Mutating an antibody Fv against Micromonospora glyoxalase

Target, glyoxalase from Micromonospora (residues unprefixed): MQSVYPVLRYPDVRAAVDFLCSAFGLTVREVHELPDGTVVHVELAFAGDLVMLGPGPAPRSRPADDDYGVYLAIEDVDAHHERARAAGAEIVRAPFDTDYGSRDYVARDLIGLVWSFGTYRP

Starting Fv (heavy chain H:, light chain L:, each numbered sequentially): VH: QVELVQSGAEVKKPGESLKISCKGSGYDFTKHFIGWVRQAPGKGLEWMGIIFFYDSFTRYSPSFQGQVTISADKSISTAYLQWSSLKASDTAMYYCAREKGADSEEEKEYWGQGTLVTVSS VL: DIALTQPASVSGSPGQSITISCTGTSSDVGKLEYVSWYQQHPGKAPKLMIYEVSKRPSGVSNRFSGSKSGNTASLTISGLQAEDEADYYCSSLIKYTGLWVFGGGTKLTVL

Folding the sequences together gives this model.
């Protein structure tokens, strides 16, 4: 049961949904639209956990590579990375082994927000 | 050595179905994409879409979305391109290709030999 | 929509240098990723000549070079030879879309 939900805001929520699903393997759980077709809320699932999306401005400046971000625990980092690269994600750091036994990579989404992927599970 | 071998030339009539194949060998295909490229007679190259063997993720060019089906059988390292009802305008050479990955040490991209599909009444 | 525009044809004499341009649409300036160039002789599969804008695969002559400025990529062939007569295509991955696009192709004639 999840009690903490990331809430991410994008100027173009439909483009964000397409990118996050194709590049990072999230899937659509829920989409809420106004009668005119404006998307106001989306829930994306990954391994039973949800990320919430809504409309909002992009950051005024590009976040630092080590800034606040979302971490996804995954089994095959190299395959996940290859999918993200082919979907046009910006790769900040290609797959590498950490000194604490995790294999990680780091990418940015379509508005420059940082996402980390690794084999470590808290 | 890496090799992509496509199924043989096809002569079909409009309305018939068709599935052509692209079999890879010589490396671990599960972490690579296979792309499909169309070339109508006397025309340029057109990207149709890709499939990732690992999870069967597919991405289609908007021009081909809903027109063809791209699939794979990773147990035999084979990608497929399939039509449910061929049209004369589907007459073309079809290539499969494995594109160079960003973290691959290989410098080469690999292309199949092509499959000529002729659709005539 | 993202399109890559190439001239329909170019020509040159043996020994000359020629350049083929590949220009993305203005709305997507700076989104061209992994620009590649392909050579295709009649009846043959395309051959990769340049990848990642300016890199050459092993076995490709250093007479072929690639560059990019703004939303325009260029292929330059120096010391033109008869066997360079072929069709040339650019391609690119469009950032964040997962879509690959080919240019319309350029027929190179060696006079």
């Amino acid at each position: 049961m999840q009690s903490v939900y990331p809430v991410l805001r994008y100027p173009d929520v439909r483009a964000a949904v397409d990118f996050l699903c194709s590049a990072f393997g999230l899937t659509v759980r829920e989409v809420h639209e106004l009668p005119d077709g404006t998307v106001v809320h989306v829930e994306l699932a990954f391994a039973g956990d949800l990320v919430m999306l809504g409309p909002g401005p992009a950051p005024r400046s590009r976040p630092a590579d080590d800034d606040y971000g979302v971490y996804l625990a995954i089994e095959d980092v190299d395959a996940h990375h290859e999918r993200a690269r082919a979907a046009g994600a910006e790769i900040v750091r290609a797959p590498f082994d950490t000194d604490y036994g995790s294999r990680d990579y780091v990418a940015r989404d379509l508005i420059g927000l940082v996402w980390s992927f690794g084999t470590y599970r808290p | 050595q890496v090799e992509l071998v496509q199924s043989g030339a096809e002569v079909k009539k409009p309305g018939e179905s068709l599935k052509i194949s692209c079999k890879g060998s010589g490396y671990d295909f599960t972490k690579h994409f296979i792309g499909w490229v169309r070339q109508a007679p006397g025309k340029g190259l057109e990207w149709m879409g890709i499939i990732f063997f690992y999870d069967s993720f597919t991405r289609y060019s908007p021009s081909f979305q809903g027109q063809v089906t791209i699939s794979a059988d990773k147990s035999i390292s084979t990608a497929y391109l399939q039509w449910s009802s061929l049209k004369a305008s589907d007459t073309a050479m079809y290539y499969c290709a494995r594109e160079k990955g960003a973290d691959s040490e290989e410098e080469k991209e690999y292309w199949g030999q092509g499959t000529l599909v002729t659709v005539s009444s | 929509d993202i399109a890559l525009t190439q001239p329909a044809s170019v020509s040159g004499s043996p020994g000359q240098s020629i350049t083929i341009s590949c220009t993305g649409t203005s709305s997507d300036v700076g989104k061209l990723e992994y620009v590649s160039w392909y050579q295709q002789h009649p009846g043959k599969a395309p051959k990769l000549m340049i990848y990642e804008v300016s890199k050459r695969p092993s076995g490709v002559s250093n007479r072929f070079s690639g560059s990019k400025s703004g939303n325009t990529a260029s292929l330059t062939i120096s010391g033109l030879q008869a066997e360079d007569e072929a069709d040339y295509y650019c391609s690119s991955l469009i950032k964040y879309t997962g879509l690959w696009v080919f240019g319309g192709g350029t027929k190179l004639t060696v006079l």

All structures and binding effects described here are predicted by computation, not measured.

Problem: Round 1 puts H:Y54F/L:L93E into CDR-H2 and CDR-L3 of the starting design. How does it rank?

Solution: It ranks far worse. At the start, H:Y54 rests against target D76 and A79, and L:L93 against G88, but the variant has no reliable pose. Losing a hydroxyl or bringing an acid near G88 could be responsible. The start remains the running best.

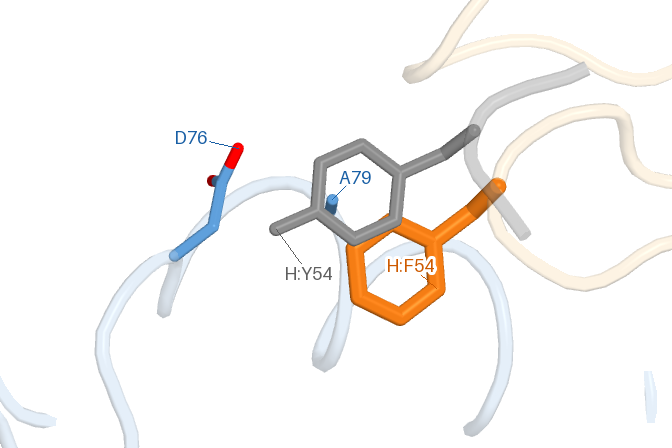
H:Y54F near target D76 and A79, with the old side chain gray, the new one orange and target residues blue. Each close-up shows one of several predicted models, with close polar atoms joined by dashes; the discussion ignores those that don't recur across predictions.

Problem: What does H:F52I/L:G98T, in the same loops, do in round 2?

Solution: Predicted binding is greatly reduced, and the pair is discarded. H:F52 lies across A79, E82 and R83 on a target helix, while L:G98 forms a backbone-to-backbone hydrogen bond with A87. The model cannot place the variant confidently. Isoleucine may cover the helix less well than a ring, or threonine may disturb CDR-L3.

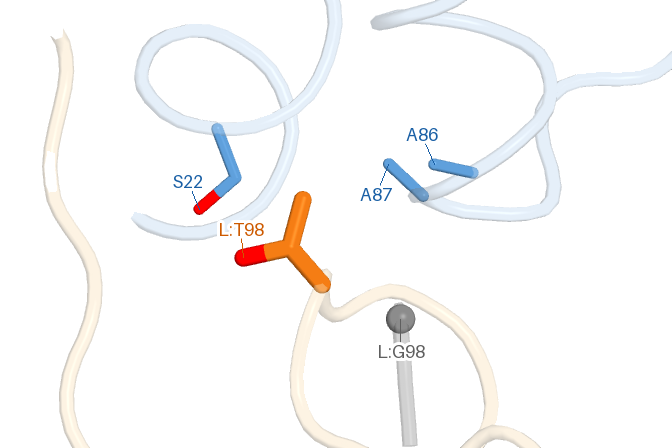
L:G98T beside target S22, A86 and A87.

Problem: Round 3 tries H:K31Y/H:R59H in CDR-H1 and CDR-H2. What follows?

Solution: The variant is inferior by the score and is dropped. H:Y31 trades lysine's salt bridge to target D76 for a hydrogen bond to it and packing against D76 and A79. H:H59 loses arginine's bridge to D18 and finds no lasting contact. These target acids plausibly prefer positive partners, though neither loss is tested alone.

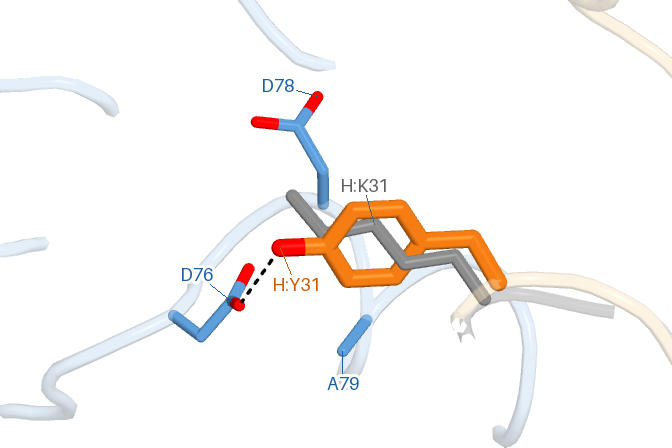
H:K31Y with target D76, D78 and A79.

Problem: How does H:F57Y/L:Y96V/L:T97R, in CDR-H2 and CDR-L3, fare in round 4?

Solution: By the model, it is far less likely to bind, and it is set aside without a dependable pose. In the running best, H:F57 contacts target S22 and R83, and L:T97 only grazes A87. L:Y96 nestles against F19, A89, D109 and L110, its backbone bonded to that of G88. Valine may be too small for that surface.

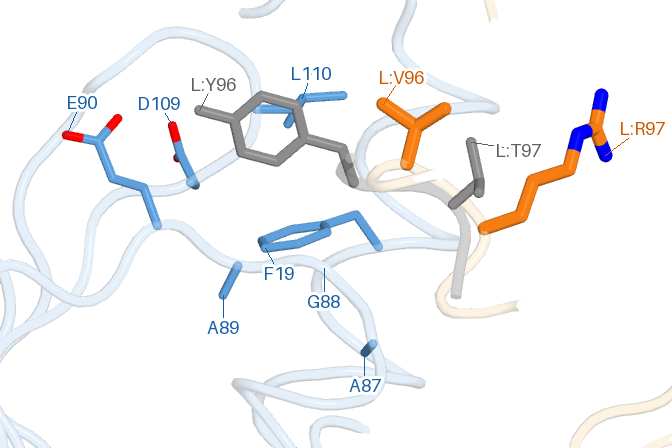
L:Y96V/L:T97R overlaid on the earlier pose, near target F19, A87, G88 and L110.

Problem: Round 5 changes only CDR-L3, with L:Y96V/L:G98V. Where does it stand?

Solution: It ranks far worse, so the start stays. The ring against target F19 and L110 disappears, and the glycine bonded to A87 gains a branched side chain. With no trustworthy pose, the new contacts are unknown.

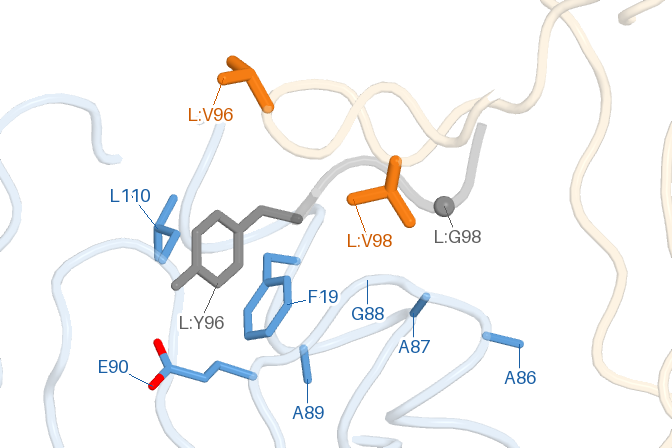
L:Y96V/L:G98V overlaid on the earlier pose, near target F19, A86, A87 and L110.

Problem: What comes of H:F52Y/L:K95R/L:G98L, in CDR-H2 and CDR-L3, in round 6?

Solution: Predicted binding is improved, making this the running best. H:Y52 keeps the ring's packing and adds a hydrogen bond to the backbone of target A79. L:R95 gives up lysine's salt bridge with E90 to lie against G88 and bond to its backbone. L:L98 exchanges glycine's backbone bond for packing against S22, A86 and A87.

Nearby, H:R59 gains a hydrogen bond to S22, and H:F33 loses contact with E82. L:Y96 leaves D109, packs against G88 and moves its backbone bond from G88 to A87. A closer overall fit may explain the gain, but no single mutation can take the credit.

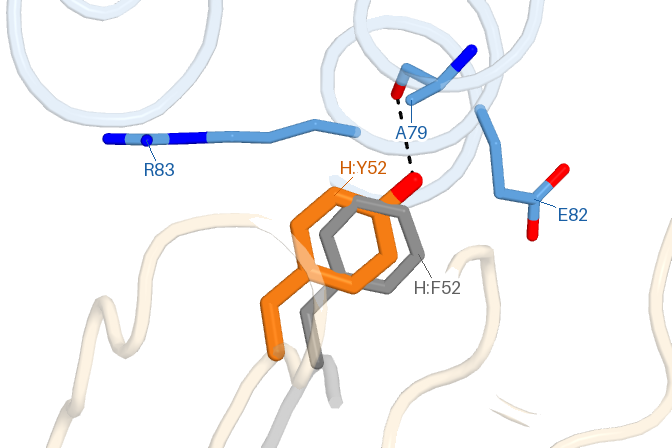
H:F52Y with target A79, E82 and R83.

Problem: Round 7 adds L:L93Y/L:Y96Q to CDR-L3. How does that compare?

Solution: It is far inferior by the score and is not kept. L:L93 only brushes target A86, A87 and G88, whereas L:Y96 sits against F19, G88 and L110. The variant's placement is uncertain. Polar glutamine probably suits that hydrophobic patch poorly, though the bulkier L:Y93 could also interfere.

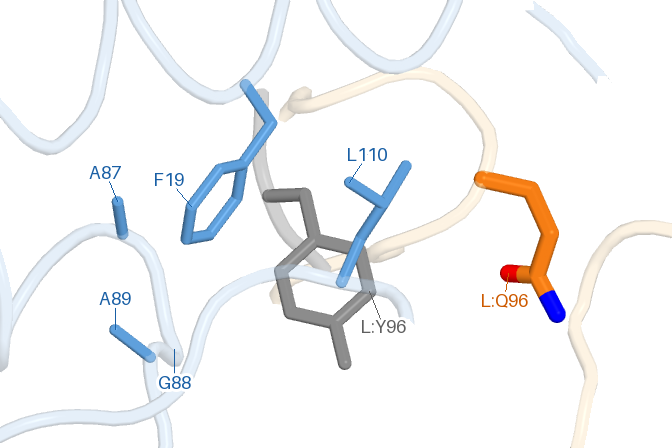
L:Y96Q overlaid on the earlier pose, near target F19, G88 and L110.

Problem: In round 8, what is the effect of H:E99W/L:R95H in the two CDR3 loops?

Solution: Predicted binding is essentially unchanged, and the running best stands. Neither residue at H:99 holds a target contact, and L:H95 reproduces arginine's interactions with G88. The backbones of H:A102 and H:D103 gain hydrogen bonds to A86 and R85 respectively, while H:A102 stops packing against R85 and H:R59 loses its D18 bridge. These shifts may cancel.

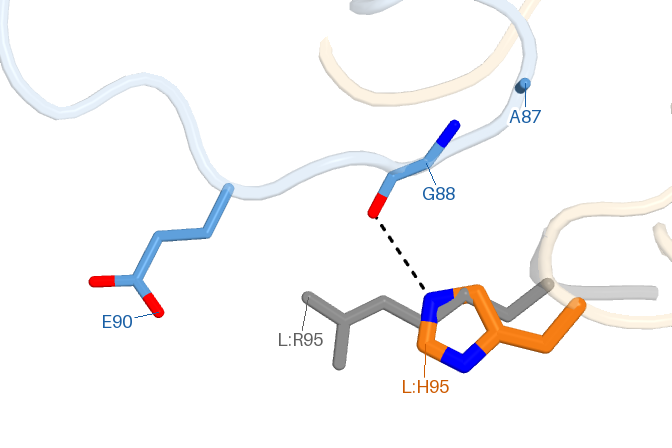
L:R95H beside target A87, G88 and E90.

Problem: Round 9 makes the single CDR-H3 mutation H:E99L. What happens?

Solution: It ranks better and is carried forward. Neither glutamate nor leucine touches the target steadily, so contacts do not explain this. Removing a charge near an acidic helix might help; if so, tryptophan's bulk or its partner mutation masks that benefit in round 8.

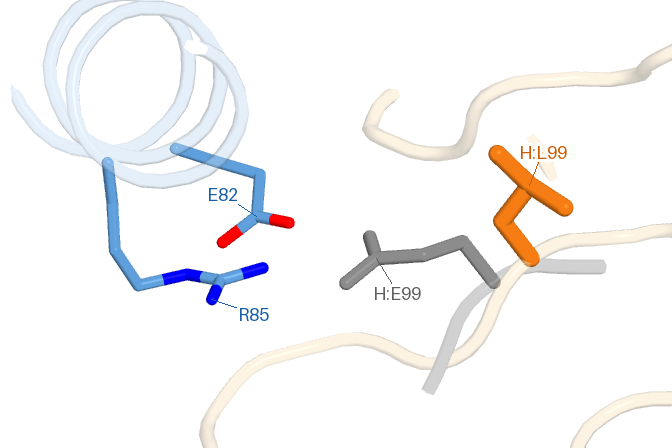
H:E99L with target E82 and R85.

Problem: How does H:Y52L/L:E52R/L:R95S, spanning CDR-H2, CDR-L2 and CDR-L3, perform in round 10?

Solution: The model finds it much less likely to bind, and it is rejected with no convincing pose. It removes the side chains that hydrogen-bond to the backbones of target A79 and G88. It also puts a positive charge at L:52, where glutamate skims the positive R85. Any of these could contribute.

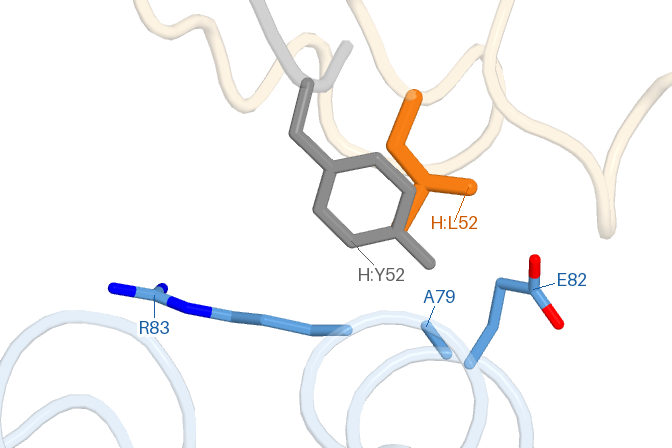
H:Y52L beside target A79, E82 and R83.

Problem: Round 11 pairs H:Y54L/L:Y34G in CDR-H2 and CDR-L1. What is the result?

Solution: Predicted binding is sharply reduced, leaving the running best in place. H:Y54 covers target D76 and A79, and L:Y34 leans on G88. No firm pose emerges for the variant, perhaps because both chains lose an aromatic support.

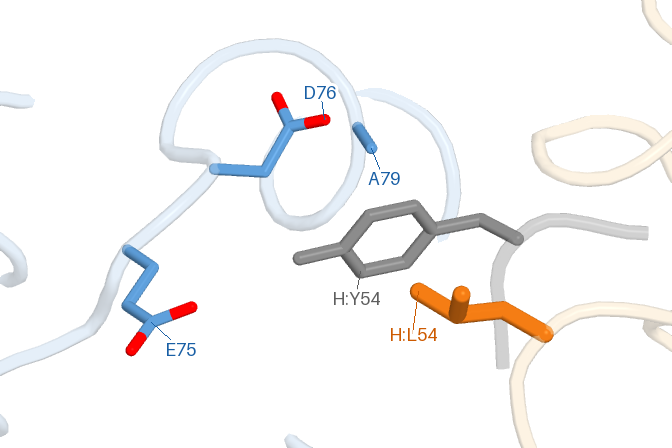
H:Y54L near target E75, D76 and A79.

Problem: What does H:D103G, in CDR-H3, do in round 12?

Solution: It ranks about the same and is not adopted. Aspartate has no stable contact, while glycine's backbone bonds to target R85, and H:A102 gains packing and a backbone bond with A86. Possibly offsetting this, H:Y52 loses E82, L:Y34 loses G88 and L:L93 loses A87.

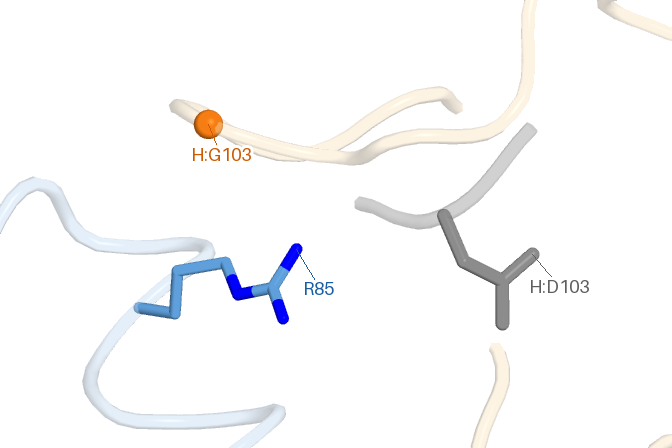
H:D103G near target R85, with the earlier binder overlaid on the new pose.

Problem: Round 13 introduces L:E33D/L:L99R in CDR-L1 and CDR-L3. How does it fare?

Solution: It is superior by the score and becomes the running best. Neither original residue engages the target steadily, nor does L:D33, but L:R99 forms a salt bridge with D18. That charge pair is the likelier cause, although the mutations are not separated.

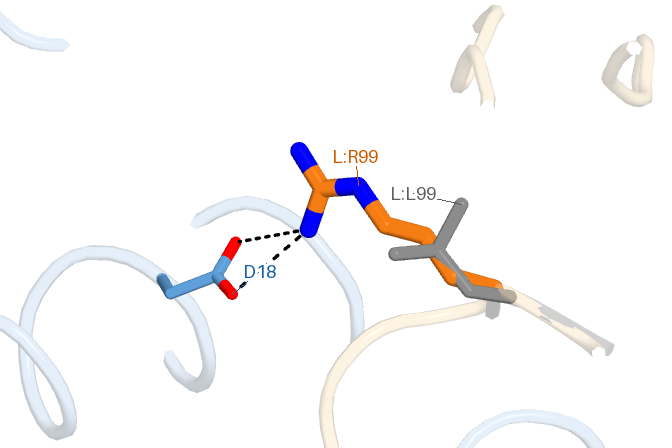
L:L99R with target D18.

Problem: Where does H:F33W/L:Y96I, in CDR-H1 and CDR-L3, land in round 14?

Solution: It ranks far worse and is dropped, its pose unresolved. H:F33 fits against target R83 and A86, where tryptophan may be too large. Isoleucine at L:96 is hydrophobic but lacks the flat ring that meets F19, G88 and L110, so shape may matter there too.

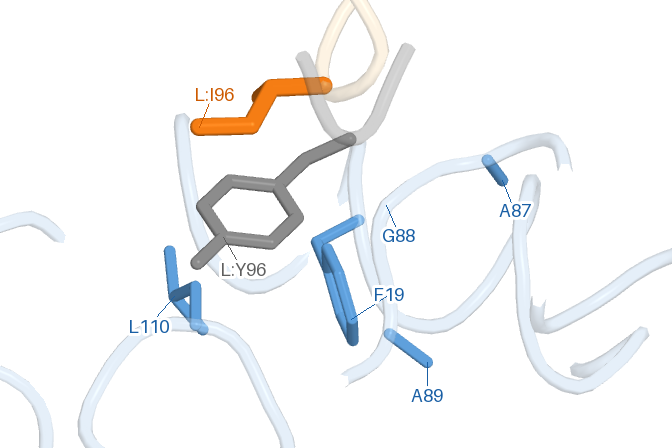
L:Y96I near target F19, G88 and L110.

Problem: Round 15 tests H:G101P/L:L98R in the CDR3 loops. What does the model predict?

Solution: Binding is far less likely, by the model, and neither mutation is kept. H:G101 lightly touches target E82 and R85, while L:L98 lies against S22, A86 and A87. The variant cannot be placed reliably. Proline may distort CDR-H3, or arginine may be ill-suited to that small, uncharged patch.

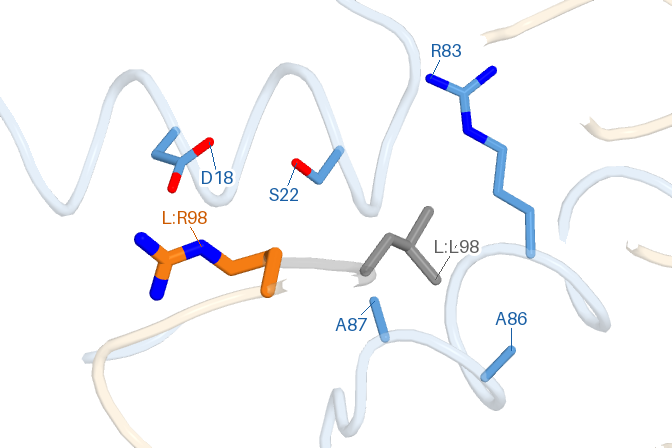
L:L98R overlaid on the earlier pose, near target S22, R83, A86 and A87.

Problem: How does H:F57W/H:G101E, in CDR-H2 and CDR-H3, compare in round 16?

Solution: Predicted binding is reduced, so the running best is retained. H:W57 meets target S22 and R83, as phenylalanine does. H:E101 bridges to R85 and contacts A86, but sits close to the like-charged E82. H:A102 gains interactions with R85 and A86, while H:Y52 loses E82, H:R59 its S22 bond and L:Y34 its G88 contact. Repulsion and these losses may outweigh the additions.

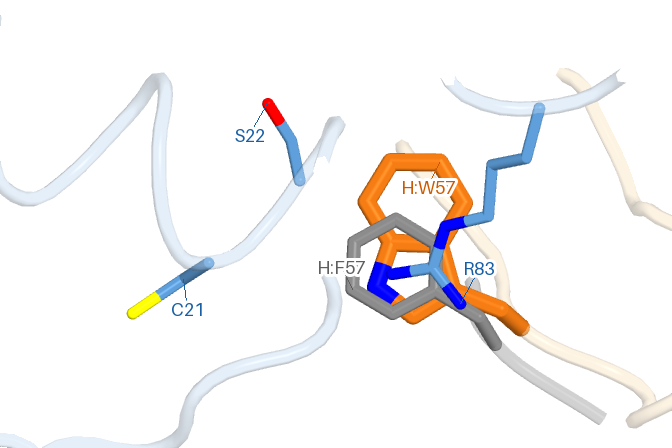
H:F57W beside target C21, S22 and R83.

The overall best comes from round 13, carries H:F52Y/H:E99L/L:E33D/L:K95R/L:G98L/L:L99R, and ranks far better than the start, with a confidently predicted interface.

Final sequence: VH: QVELVQSGAEVKKPGESLKISCKGSGYDFTKHFIGWVRQAPGKGLEWMGIIYFYDSFTRYSPSFQGQVTISADKSISTAYLQWSSLKASDTAMYYCARLKGADSEEEKEYWGQGTLVTVSS VL: DIALTQPASVSGSPGQSITISCTGTSSDVGKLDYVSWYQQHPGKAPKLMIYEVSKRPSGVSNRFSGSKSGNTASLTISGLQAEDEADYYCSSLIRYTLRWVFGGGTKLTVL

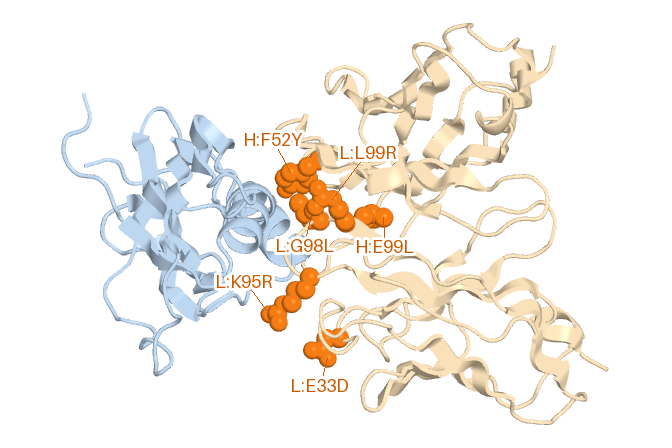
The final complex, with the target pale blue, the binder pale orange and side chains that differ from the start as orange spheres.

The predictions favor aromatic rings at H:33, H:52, H:54 and H:57 along target D76 to A86, with tyrosine at H:52 reaching the A79 backbone. Around the G88 loop they favor L:Y34, a hydrogen-bonding side chain such as arginine at L:95, and L:Y96 against F19 and L110. Leucine suits L:98, beside A86 and A87, and also H:99, despite making no steady contact there. Complementary charges complete the interface: H:K31 with D76, H:D55 with R83, and both H:R59 and L:R99 with D18.

They disfavor removing the rings at L:96, H:52 or H:54, putting threonine, valine or arginine at L:98, and placing an acid beside target E82. Each of these cautions rests on combined mutations, with the loss of L:Y96 the most often repeated.